# Antibody variants against a Taibaiella TonB family protein

The target was a TonB family protein from Taibaiella, possibly a single domain of it. Its binding site lay in loops, and the binder was an antibody Fv.

Target sequence: MKRILLFLLLTGTCYAAPAQQATSAVQREVLTTAEQMPEFPGGNAALYKFLKKNIKYPKKARREKTEGKLVVRFVVEPDGSLSNPVVVDKVGNGCEEELLRVIRKMPRWNPGREQGAFVAVYYTLPISFSF

Starting design: VH: EVKLHQSGAELVNPGASVKISCKAPGYDFTRYAIEWVKQRPGHGLEWIGEIAPLTGRTNYNEKFKDKATFTADTSSNTAYMQLSSLTSDDSAVYYCAKGLLHYWGQGTTVTVSS VL: DIELTQSPSSMYASLGERVTITCKASQDINKHFNWFQQKPGKSPKTLIYHSSKLMDGVPSRFSGSGSGQDYSLIISSLEFEDMGIYYCLQTKKYPYTFGGGTKLELK

A model of the two together, with the target as the first chain:
């Protein structure tokens, strides 16, 4: 799948902050966009190389010939750690668990920046499982 | 007001090392990168790289990856740059800066004697 | 590396004159772009960040504009204290890179 789809999904799947967040008490804000967006070390090419190297097609998914697009959203924290992963679109048969396992193995990301400060930003990661 | 205070001028022999400090009080030291910049007469400004103080994550300009080493001490709000194997080409003013170069230190002159 | 081509390399201008300095990037940098001023014997001072946002304490006669590859610094009415060298910087992609500078001298 082209890198353009990843960027479009990032912008199109940004966490929509409802009006109630604007009325909440002071708390940590996770941005949907920032002046500098978070990035896997080495950029998108390095990200997909890491995913290709580390993702193992689950046994059950291979046996049942399961294919599809898996989408996970997580937070890139100001320290570059990843938190609060949420599965947005499922594939089943162990694919979600496998992608989540690989996400936990990722190095710290380059965090997002807003006015020079490191900030928390949502990231949406689409992955196709296919033979 | 953010004030980055750098250590004083250095006169050093070729082949030696020097360590420049950048004290950054008055803000949350861990929320911003510290950047390092070189300026020589007639050569403009060169970005050496940056450090994220909380994690120690560094990004070096490839030109300087074998020359400069960054560290940061969050207990003292101080960043450091060590320059190694000094030559006359390393004679320059070196700046630290904060937060994508929004605020700059006063500069540290390094002179490598012949 | 992203190259920044700054124009002009030097210029003379009169007090009260409108001054424009330009900086062109070799690729789209999407406003990840700063302007600095350096007076003789001083450290650089950031004037403009994110293409068009003024740093606190910077006089309103300074403004920045641009997007994509093309950026400008404008001094609406030149004052004596505006003499110095102006640099542009991109922060879109490592390594961060500076323009070659524009020396601004008063007539």
């Amino acid at each position: 799948m082209k890198r353009i789809l990843l960027f479009l999904l990032l912008t199109g799947t940004c966490y929509a902050a409802p009006a109630q967040q604007a009325t909440s008490a002071v708390q940590r804000e996770v941005l949907t966009t920032a002046e500098q967006m978070p990035e896997f070390p080495g950029g998108n090419a390095a990200l997909y190389k890491f995913l290709k190297k580390n993702i193992k097609y689950p046994k059950k998914a291979r046996r049942e010939k399961t294919e599809g697009k898996l989408v996970v959203r997580f937070v890139v924290e100001p320290d570059g750690s990843l938190s609060n992963p949420v599965v947005v679109d499922k594939v089943g048969n162990g694919c979600e668990e496998e992608l989540l396992r690989v996400i936990r193995k990722m190095p710290r990301w380059n965090p997002g920046r807003e006015q020079g400060a490191f900030v928390a930003v949502y990231y949406t990661l689409p992955i196709s499982f296919s033979f | 007001e953010v004030k980055l205070h750098q250590s004083g001028a250095e006169l050093v022999n070729p082949g030696a090392s020097v360590k420049i400090s950048c004290k950054a009080p008055g803000y949350d030291f861990t929320r911003y990168a510290i950047e390092w910049v070189k300026q020589r007469p007639g050569h403009g400004l060169e970005w050496i790289g940056e450090i994220a103080p909380l994690t120690g994550r560094t990004n070096y300009n490839e030109k300087f990856k074998d020359k400069a080493t960054f560290t940061a001490d969050t207990s003292s709000n101080t960043a450091y740059m060590q320059l190694s194997s000094l030559t006359s080409d390393d004679s320059a003013v070196y700046y630290c800066a904060k937060g994508l170069l929004h605020y700059w230190g006063q500069g540290t002159t390094v002179t490598v004697s012949s | 590396d992203i190259e920044l081509t700054q124009s002009p390399s030097s210029m003379y201008a009169s007090l009260g004159e409108r001054v424009t300095i330009t900086c062109k990037a070799s690729q789209d940098i999407n406003k990840h772009f700063n302007w600095f001023q350096q007076k003789p014997g001083k450290s650089p001072k950031t004037l403009i960040y994110h293409s068009s946002k003024l740093m606190d304490g910077v006089p309103s006669r300074f403004s920045g504009s641009g997007s994509g590859q093309d950026y400008s610094l404008i001094i609406s009415s030149l004052e004596f204290e505006d003499m110095g060298i102006y640099y542009c910087l991109q922060t879109k992609k490592y390594p961060y890179t500076f323009g070659g500078g524009t020396k601004l001298e008063l007539k």

Residues are numbered sequentially along each chain, not by an antibody scheme. The site comprised target E35, Q36, D79, R108, N110, R113 and the stretch from Q115 to F118. All structures and outcomes here are computed predictions, plausible but untested by experiment. Each trial was compared with the parent, the best design up to that point.

## Trial 1. Heavy-chain G99N

Heavy-chain G99N was predicted to bind far worse. In the parent, this CDR-H3 glycine grazed target G116, whereas the variant could not be placed reliably on the target. There may be little room for a side chain here.

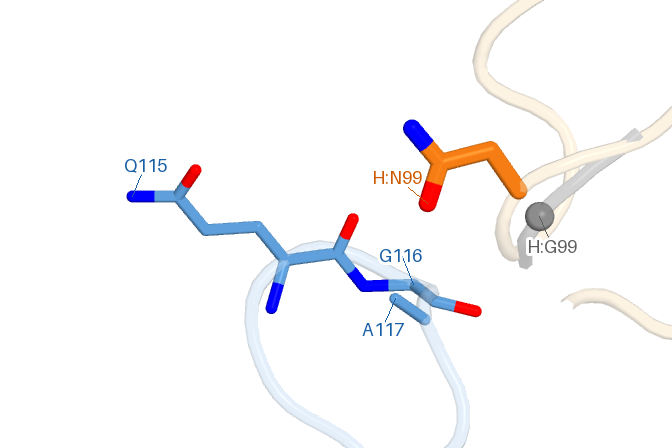
Heavy-chain G99N laid onto the parent's pose, with the old residue in gray, the new one in orange and target Q115, G116 and A117 in blue. Each close-up shows one of several predicted models, with close polar atoms joined by dashes; the text counts only contacts that most of the models share.

## Trial 2. Heavy-chain Y32T, light-chain Y94W

The modelled interface deteriorated with heavy-chain Y32T/light-chain Y94W. In CDR-H1, the tyrosine had rested against target G116 and A117, but the smaller threonine reached only G116. In CDR-L3, tryptophan, which lacks a hydroxyl, lost the hydrogen bond to target R113 and only brushed it and N110. Other binder residues lost packing against target Q36, R113 and F118. Either replacement could have been responsible.

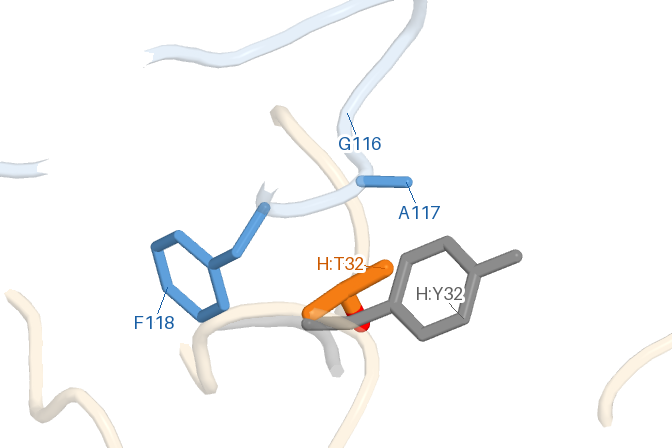
Heavy-chain Y32T near target G116, A117 and F118, with the parent laid onto the new pose.

## Trial 3. Heavy-chain R31K/R57S

Heavy-chain R31K/R57S was predicted to boost binding, and both replacements were carried forward. Lysine in CDR-H1 kept the arginine's hydrogen bond with target F118, which ran between backbones and so needed no particular side chain. In CDR-H2, arginine had skimmed target W109, N110 and P111, while serine made no lasting contact. These contacts did not explain the gain.

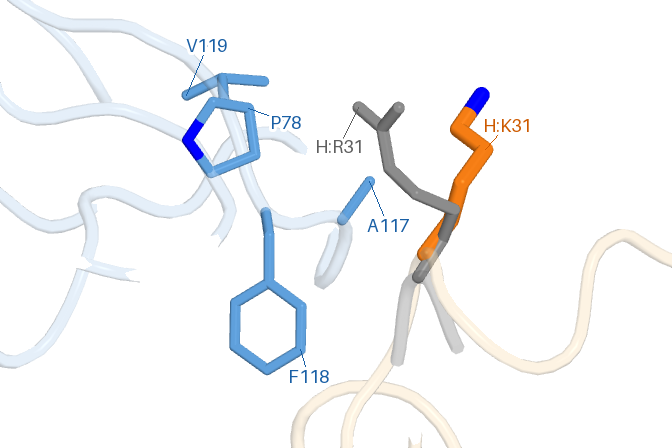
Heavy-chain R31K beside target P78, A117, F118 and V119.

## Trial 4. Heavy-chain G99A, light-chain Y96S

With heavy-chain G99A/light-chain Y96S, predicted binding diminished sharply. Alanine made only glancing contact with target Q115 and G116, little more than glycine had. Serine in CDR-L3 lost the tyrosine's hydrogen bond to target R113 and found no other partner. Crowding at heavy-chain position 99 would fit both this result and trial 1, though removing the aromatic ring may also have mattered.

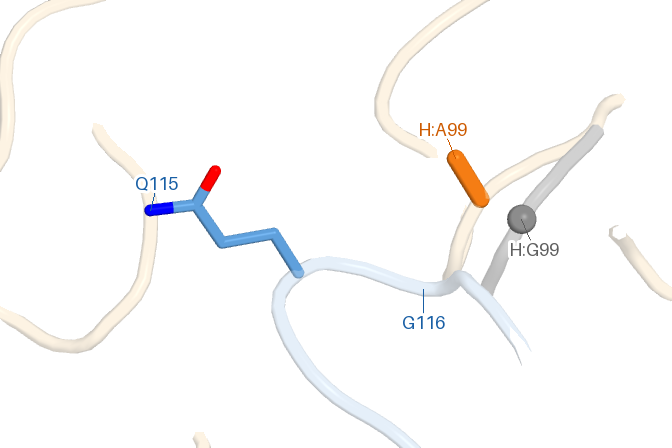
Heavy-chain G99A next to target Q115 and G116.

## Trial 5. Heavy-chain Y32V, light-chain Y94D

The heavy-chain Y32V/light-chain Y94D variant was predicted to bind much worse. No dependable bound arrangement emerged, so its contacts were unknown. It lacked both the ring that had covered target G116 and A117 and a tyrosine that had hydrogen-bonded to target R113. Offering that arginine an opposite charge apparently did not compensate.

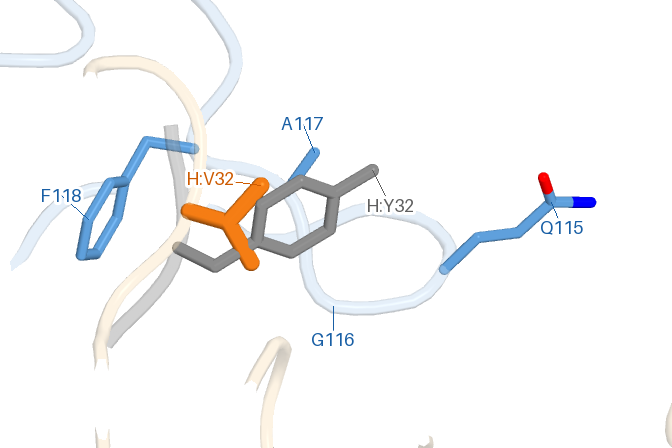
Heavy-chain Y32V with target Q115 to F118.

## Trial 6. Heavy-chain E35Y

Heavy-chain E35Y was predicted to diminish binding. The CDR-H1 glutamate had been in marginal contact with target R113, and tyrosine formed a hydrogen bond to it. However, heavy-chain L100 no longer lay against that arginine, and light-chain T91 lost its backbone hydrogen bond to target Q36. The bulky ring may have gained its bond by unsettling its neighbours.

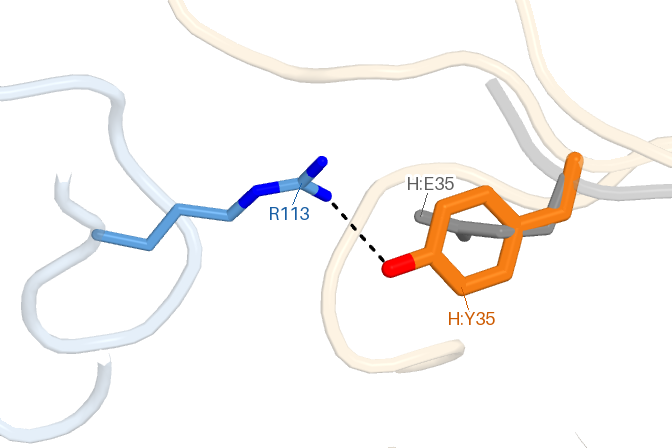
Heavy-chain E35Y beside target R113.

## Trial 7. Heavy-chain Y32I/A52F

Under heavy-chain Y32I/A52F, the modelled interface deteriorated severely. Isoleucine only grazed target G116 and F118, giving up the tyrosine's packing. In CDR-H2, alanine had touched target F118, and phenylalanine reached N110 and R113 as well.

Heavy-chain A33 shifted from target F118 to R113, heavy-chain E35 gained a salt bridge to R113, and heavy-chain L54 took over from T55 against target D79. Heavy-chain K31 lost its backbone bond to target F118. The added contacts seemingly could not offset a looser hold on target G116 to F118.

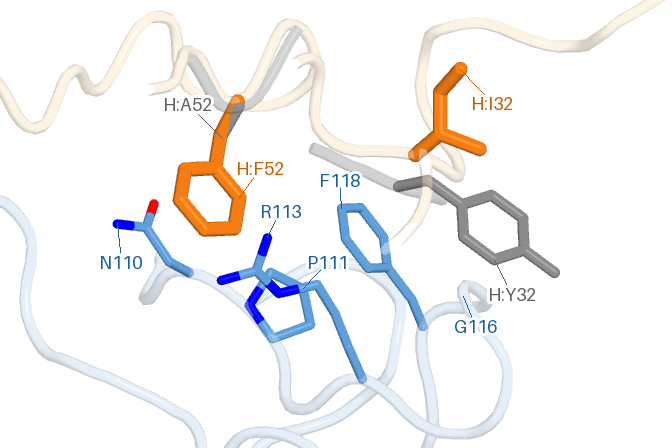
Heavy-chain Y32I/A52F near target N110, R113, G116 and F118, with the parent laid onto the new pose.

## Trial 8. Heavy-chain Y32N, light-chain Y94D

Predicted binding was far worse for heavy-chain Y32N/light-chain Y94D. Small polar residues replaced the tyrosines that had met target G116, A117 and R113, and the binder's position became uncertain. Because trial 5 shared the aspartate, the two positions' effects could not be separated.

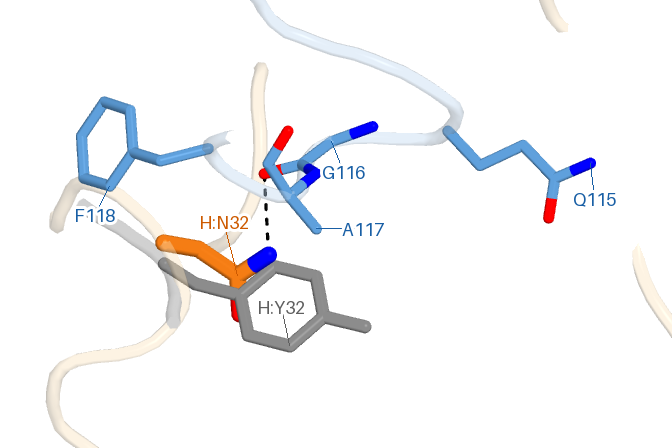
Heavy-chain Y32N alongside target Q115 to F118.

## Trial 9. Heavy-chain L100P

Heavy-chain L100P was predicted to bind worse. The CDR-H3 leucine had leaned on target R113 and G116, while proline retained only G116. Heavy-chain E35 gained a salt bridge with target R113 and light-chain H32 gained packing against target E35, but light-chain T91 lost its backbone bond to target Q36. Proline's shorter reach or constrained backbone may have been the cause.

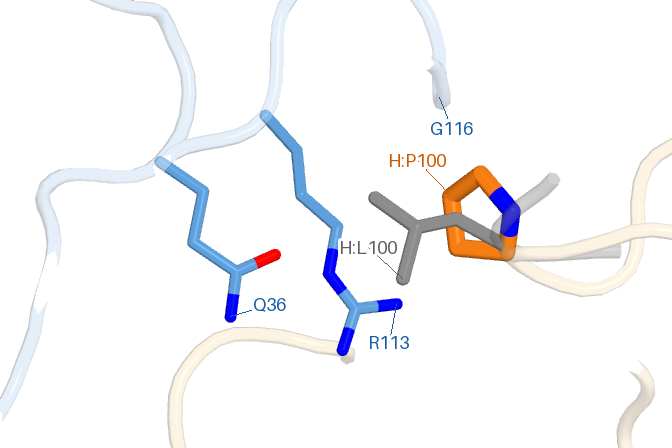
Heavy-chain L100P among target Q36, R113 and G116.

## Trial 10. Heavy-chain L100I, light-chain Y96L

Heavy-chain L100I/light-chain Y96L left predicted binding about the same, and the parent was retained. Isoleucine stayed against target R113 and exchanged G116 for target E35 and Q36. The light-chain leucine lost the tyrosine's hydrogen bond to R113. A new salt bridge from heavy-chain E35 to that arginine, and a hydrogen bond from heavy-chain N59 to target N110, may have balanced the loss.

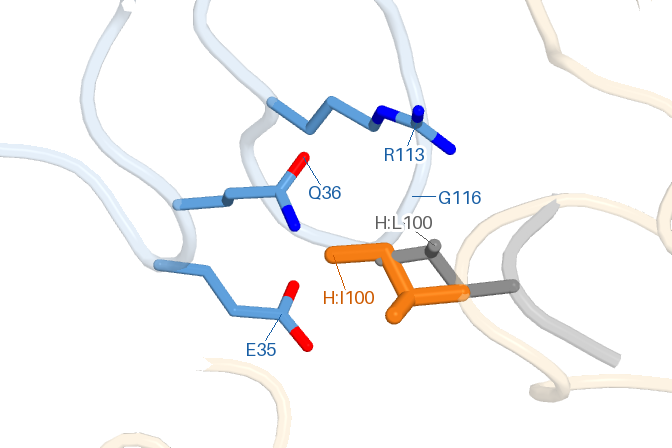
Heavy-chain L100I with target E35, Q36, R113 and G116.

## Trial 11. Heavy-chain L100A, light-chain Y94W

The pairing heavy-chain L100A/light-chain Y94W was predicted to diminish binding. Alanine lost the leucine's contacts with target R113 and G116, and tryptophan settled against target N110 instead of hydrogen-bonding to R113. The backbone bond from light-chain T91 to target Q36 also disappeared. Both replacements withdrew support from the arginine, a plausible reason for the decline.

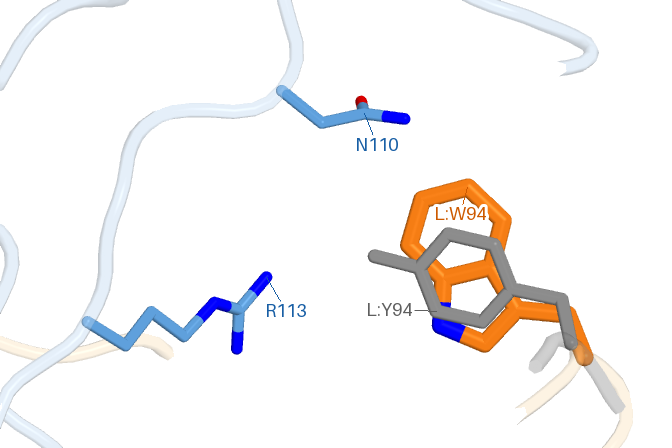
Light-chain Y94W near target N110 and R113.

## Trial 12. Heavy-chain Y32K/E50V

Heavy-chain Y32K/E50V was predicted to bind far worse. No trustworthy complex was obtained. A flexible, charged lysine replaced the ring over target G116 and A117, and valine removed the CDR-H2 carboxylate that had formed a salt bridge with target R113. Either loss could have been costly.

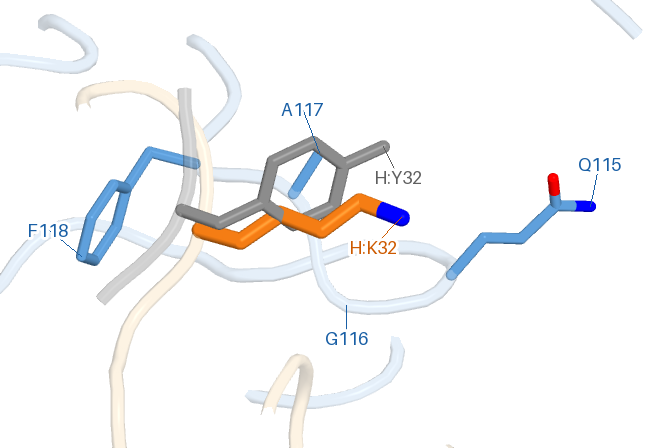
Heavy-chain Y32K by target Q115 to F118.

## Trial 13. Heavy-chain Y32I/L100M

The modelled interface deteriorated greatly with heavy-chain Y32I/L100M. The parent's tyrosine and leucine had both pressed on target G116, also reaching A117 and R113 respectively, but the variant found no convincing placement. Both new side chains were hydrophobic, which suggested that shape mattered too.

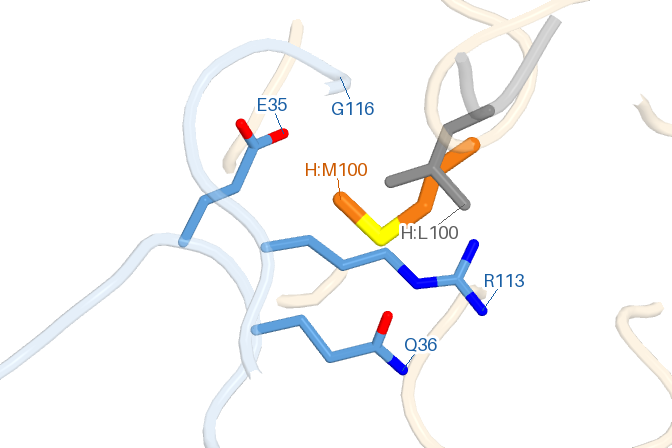
Heavy-chain L100M near target E35, Q36, R113 and G116.

## Trial 14. Light-chain T91H

Light-chain T91H was predicted to bind better and became the new parent. This CDR-L3 position kept its backbone hydrogen bond to target Q36, and histidine added a side-chain bond to the same residue. Heavy-chain N59 also gained a hydrogen bond to target N110. The imidazole, longer than threonine's side chain and able to donate or accept, probably suited the glutamine's amide.

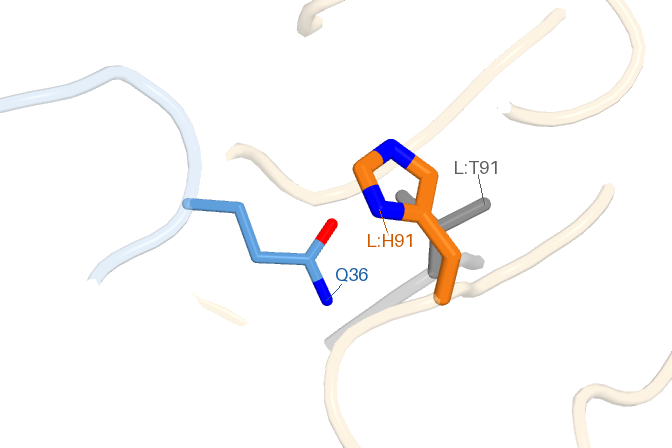
Light-chain T91H beside target Q36.

## Trial 15. Light-chain H32N/K92N

With light-chain H32N/K92N the modelled interface improved, and both replacements were kept. The CDR-L1 histidine had hydrogen-bonded to the backbone of target E35 and rested on Q36, whereas asparagine only brushed them. Neither lysine nor asparagine at light-chain position 92 contacted the target consistently. The contacts did not account for the improvement.

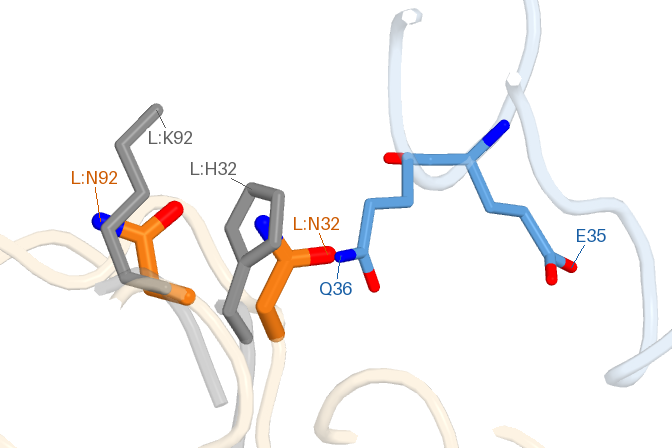
Light-chain H32N/K92N with target E35 and Q36.

## Trial 16. Heavy-chain T55L/L100F

Heavy-chain T55L/L100F was predicted to diminish binding greatly. The CDR-H2 threonine had lain against target D79 and R108, and the nonpolar leucine kept only R108. Phenylalanine retained the contacts with target R113 and G116 and extended to Q36. Meanwhile, light-chain H91 lost its side-chain bond to Q36, and light-chain Y49 its packing against target Q115. The larger ring may have intruded on these light-chain contacts, though it was not tested alone.

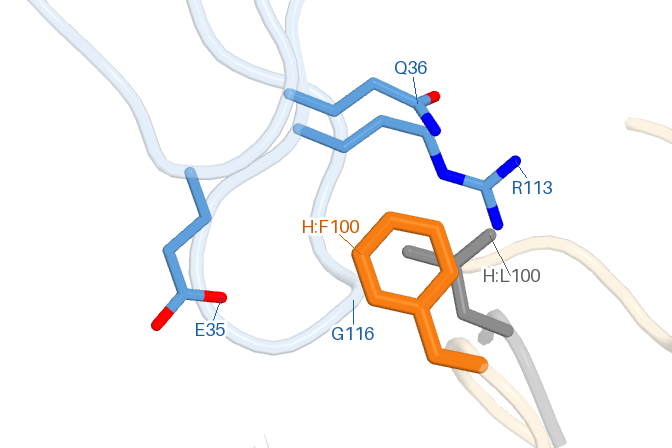
Heavy-chain L100F among target E35, Q36, R113 and G116.

## Final design

The best design, from trial 15, combined heavy-chain R31K/R57S with light-chain H32N/T91H/K92N. It was predicted to bind far better than the starting design, and its interface was modelled with confidence.

Final sequence: VH: EVKLHQSGAELVNPGASVKISCKAPGYDFTKYAIEWVKQRPGHGLEWIGEIAPLTGSTNYNEKFKDKATFTADTSSNTAYMQLSSLTSDDSAVYYCAKGLLHYWGQGTTVTVSS VL: DIELTQSPSSMYASLGERVTITCKASQDINKNFNWFQQKPGKSPKTLIYHSSKLMDGVPSRFSGSGSGQDYSLIISSLEFEDMGIYYCLQHNKYPYTFGGGTKLELK

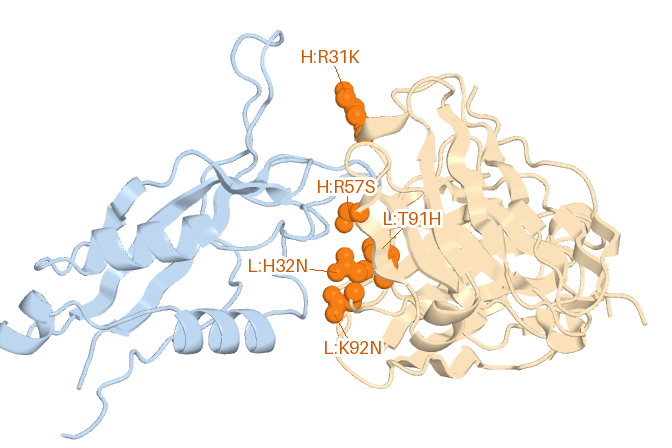
The final complex, with the target in pale blue, the binder in pale orange and side chains changed from the start as orange spheres.

## What the target wants from a binder

Around target R113, the predictions favored acidic and hydrogen-bonding partners: heavy-chain E35 and E50, and light-chain Y94 and Y96, although Y96 was dispensable in one pairing. They also favored a medium-sized, branched aliphatic residue at heavy-chain position 100, leucine or possibly isoleucine.

Along target Q115 to F118, they favored a close fit, with glycine at heavy-chain position 99, tyrosine at 32, alanines at 33 and 52, and a backbone hydrogen bond from 31. Heavy-chain H102 and light-chain Y49 met target Q115. Elsewhere, histidine at light-chain position 91 suited target Q36, light-chain H50 and the positively charged K53 engaged target E35, and the small, polar heavy-chain T55 met target D79 and R108.

The predictions argued against a side chain at heavy-chain position 99, added aromatic bulk at heavy-chain 35, 52 or 100, and shrinking heavy-chain L100. Every variant lacking heavy-chain Y32 or light-chain Y94 also fared worse. Several of these cautions, including both concerning those tyrosines, rested on paired replacements alone.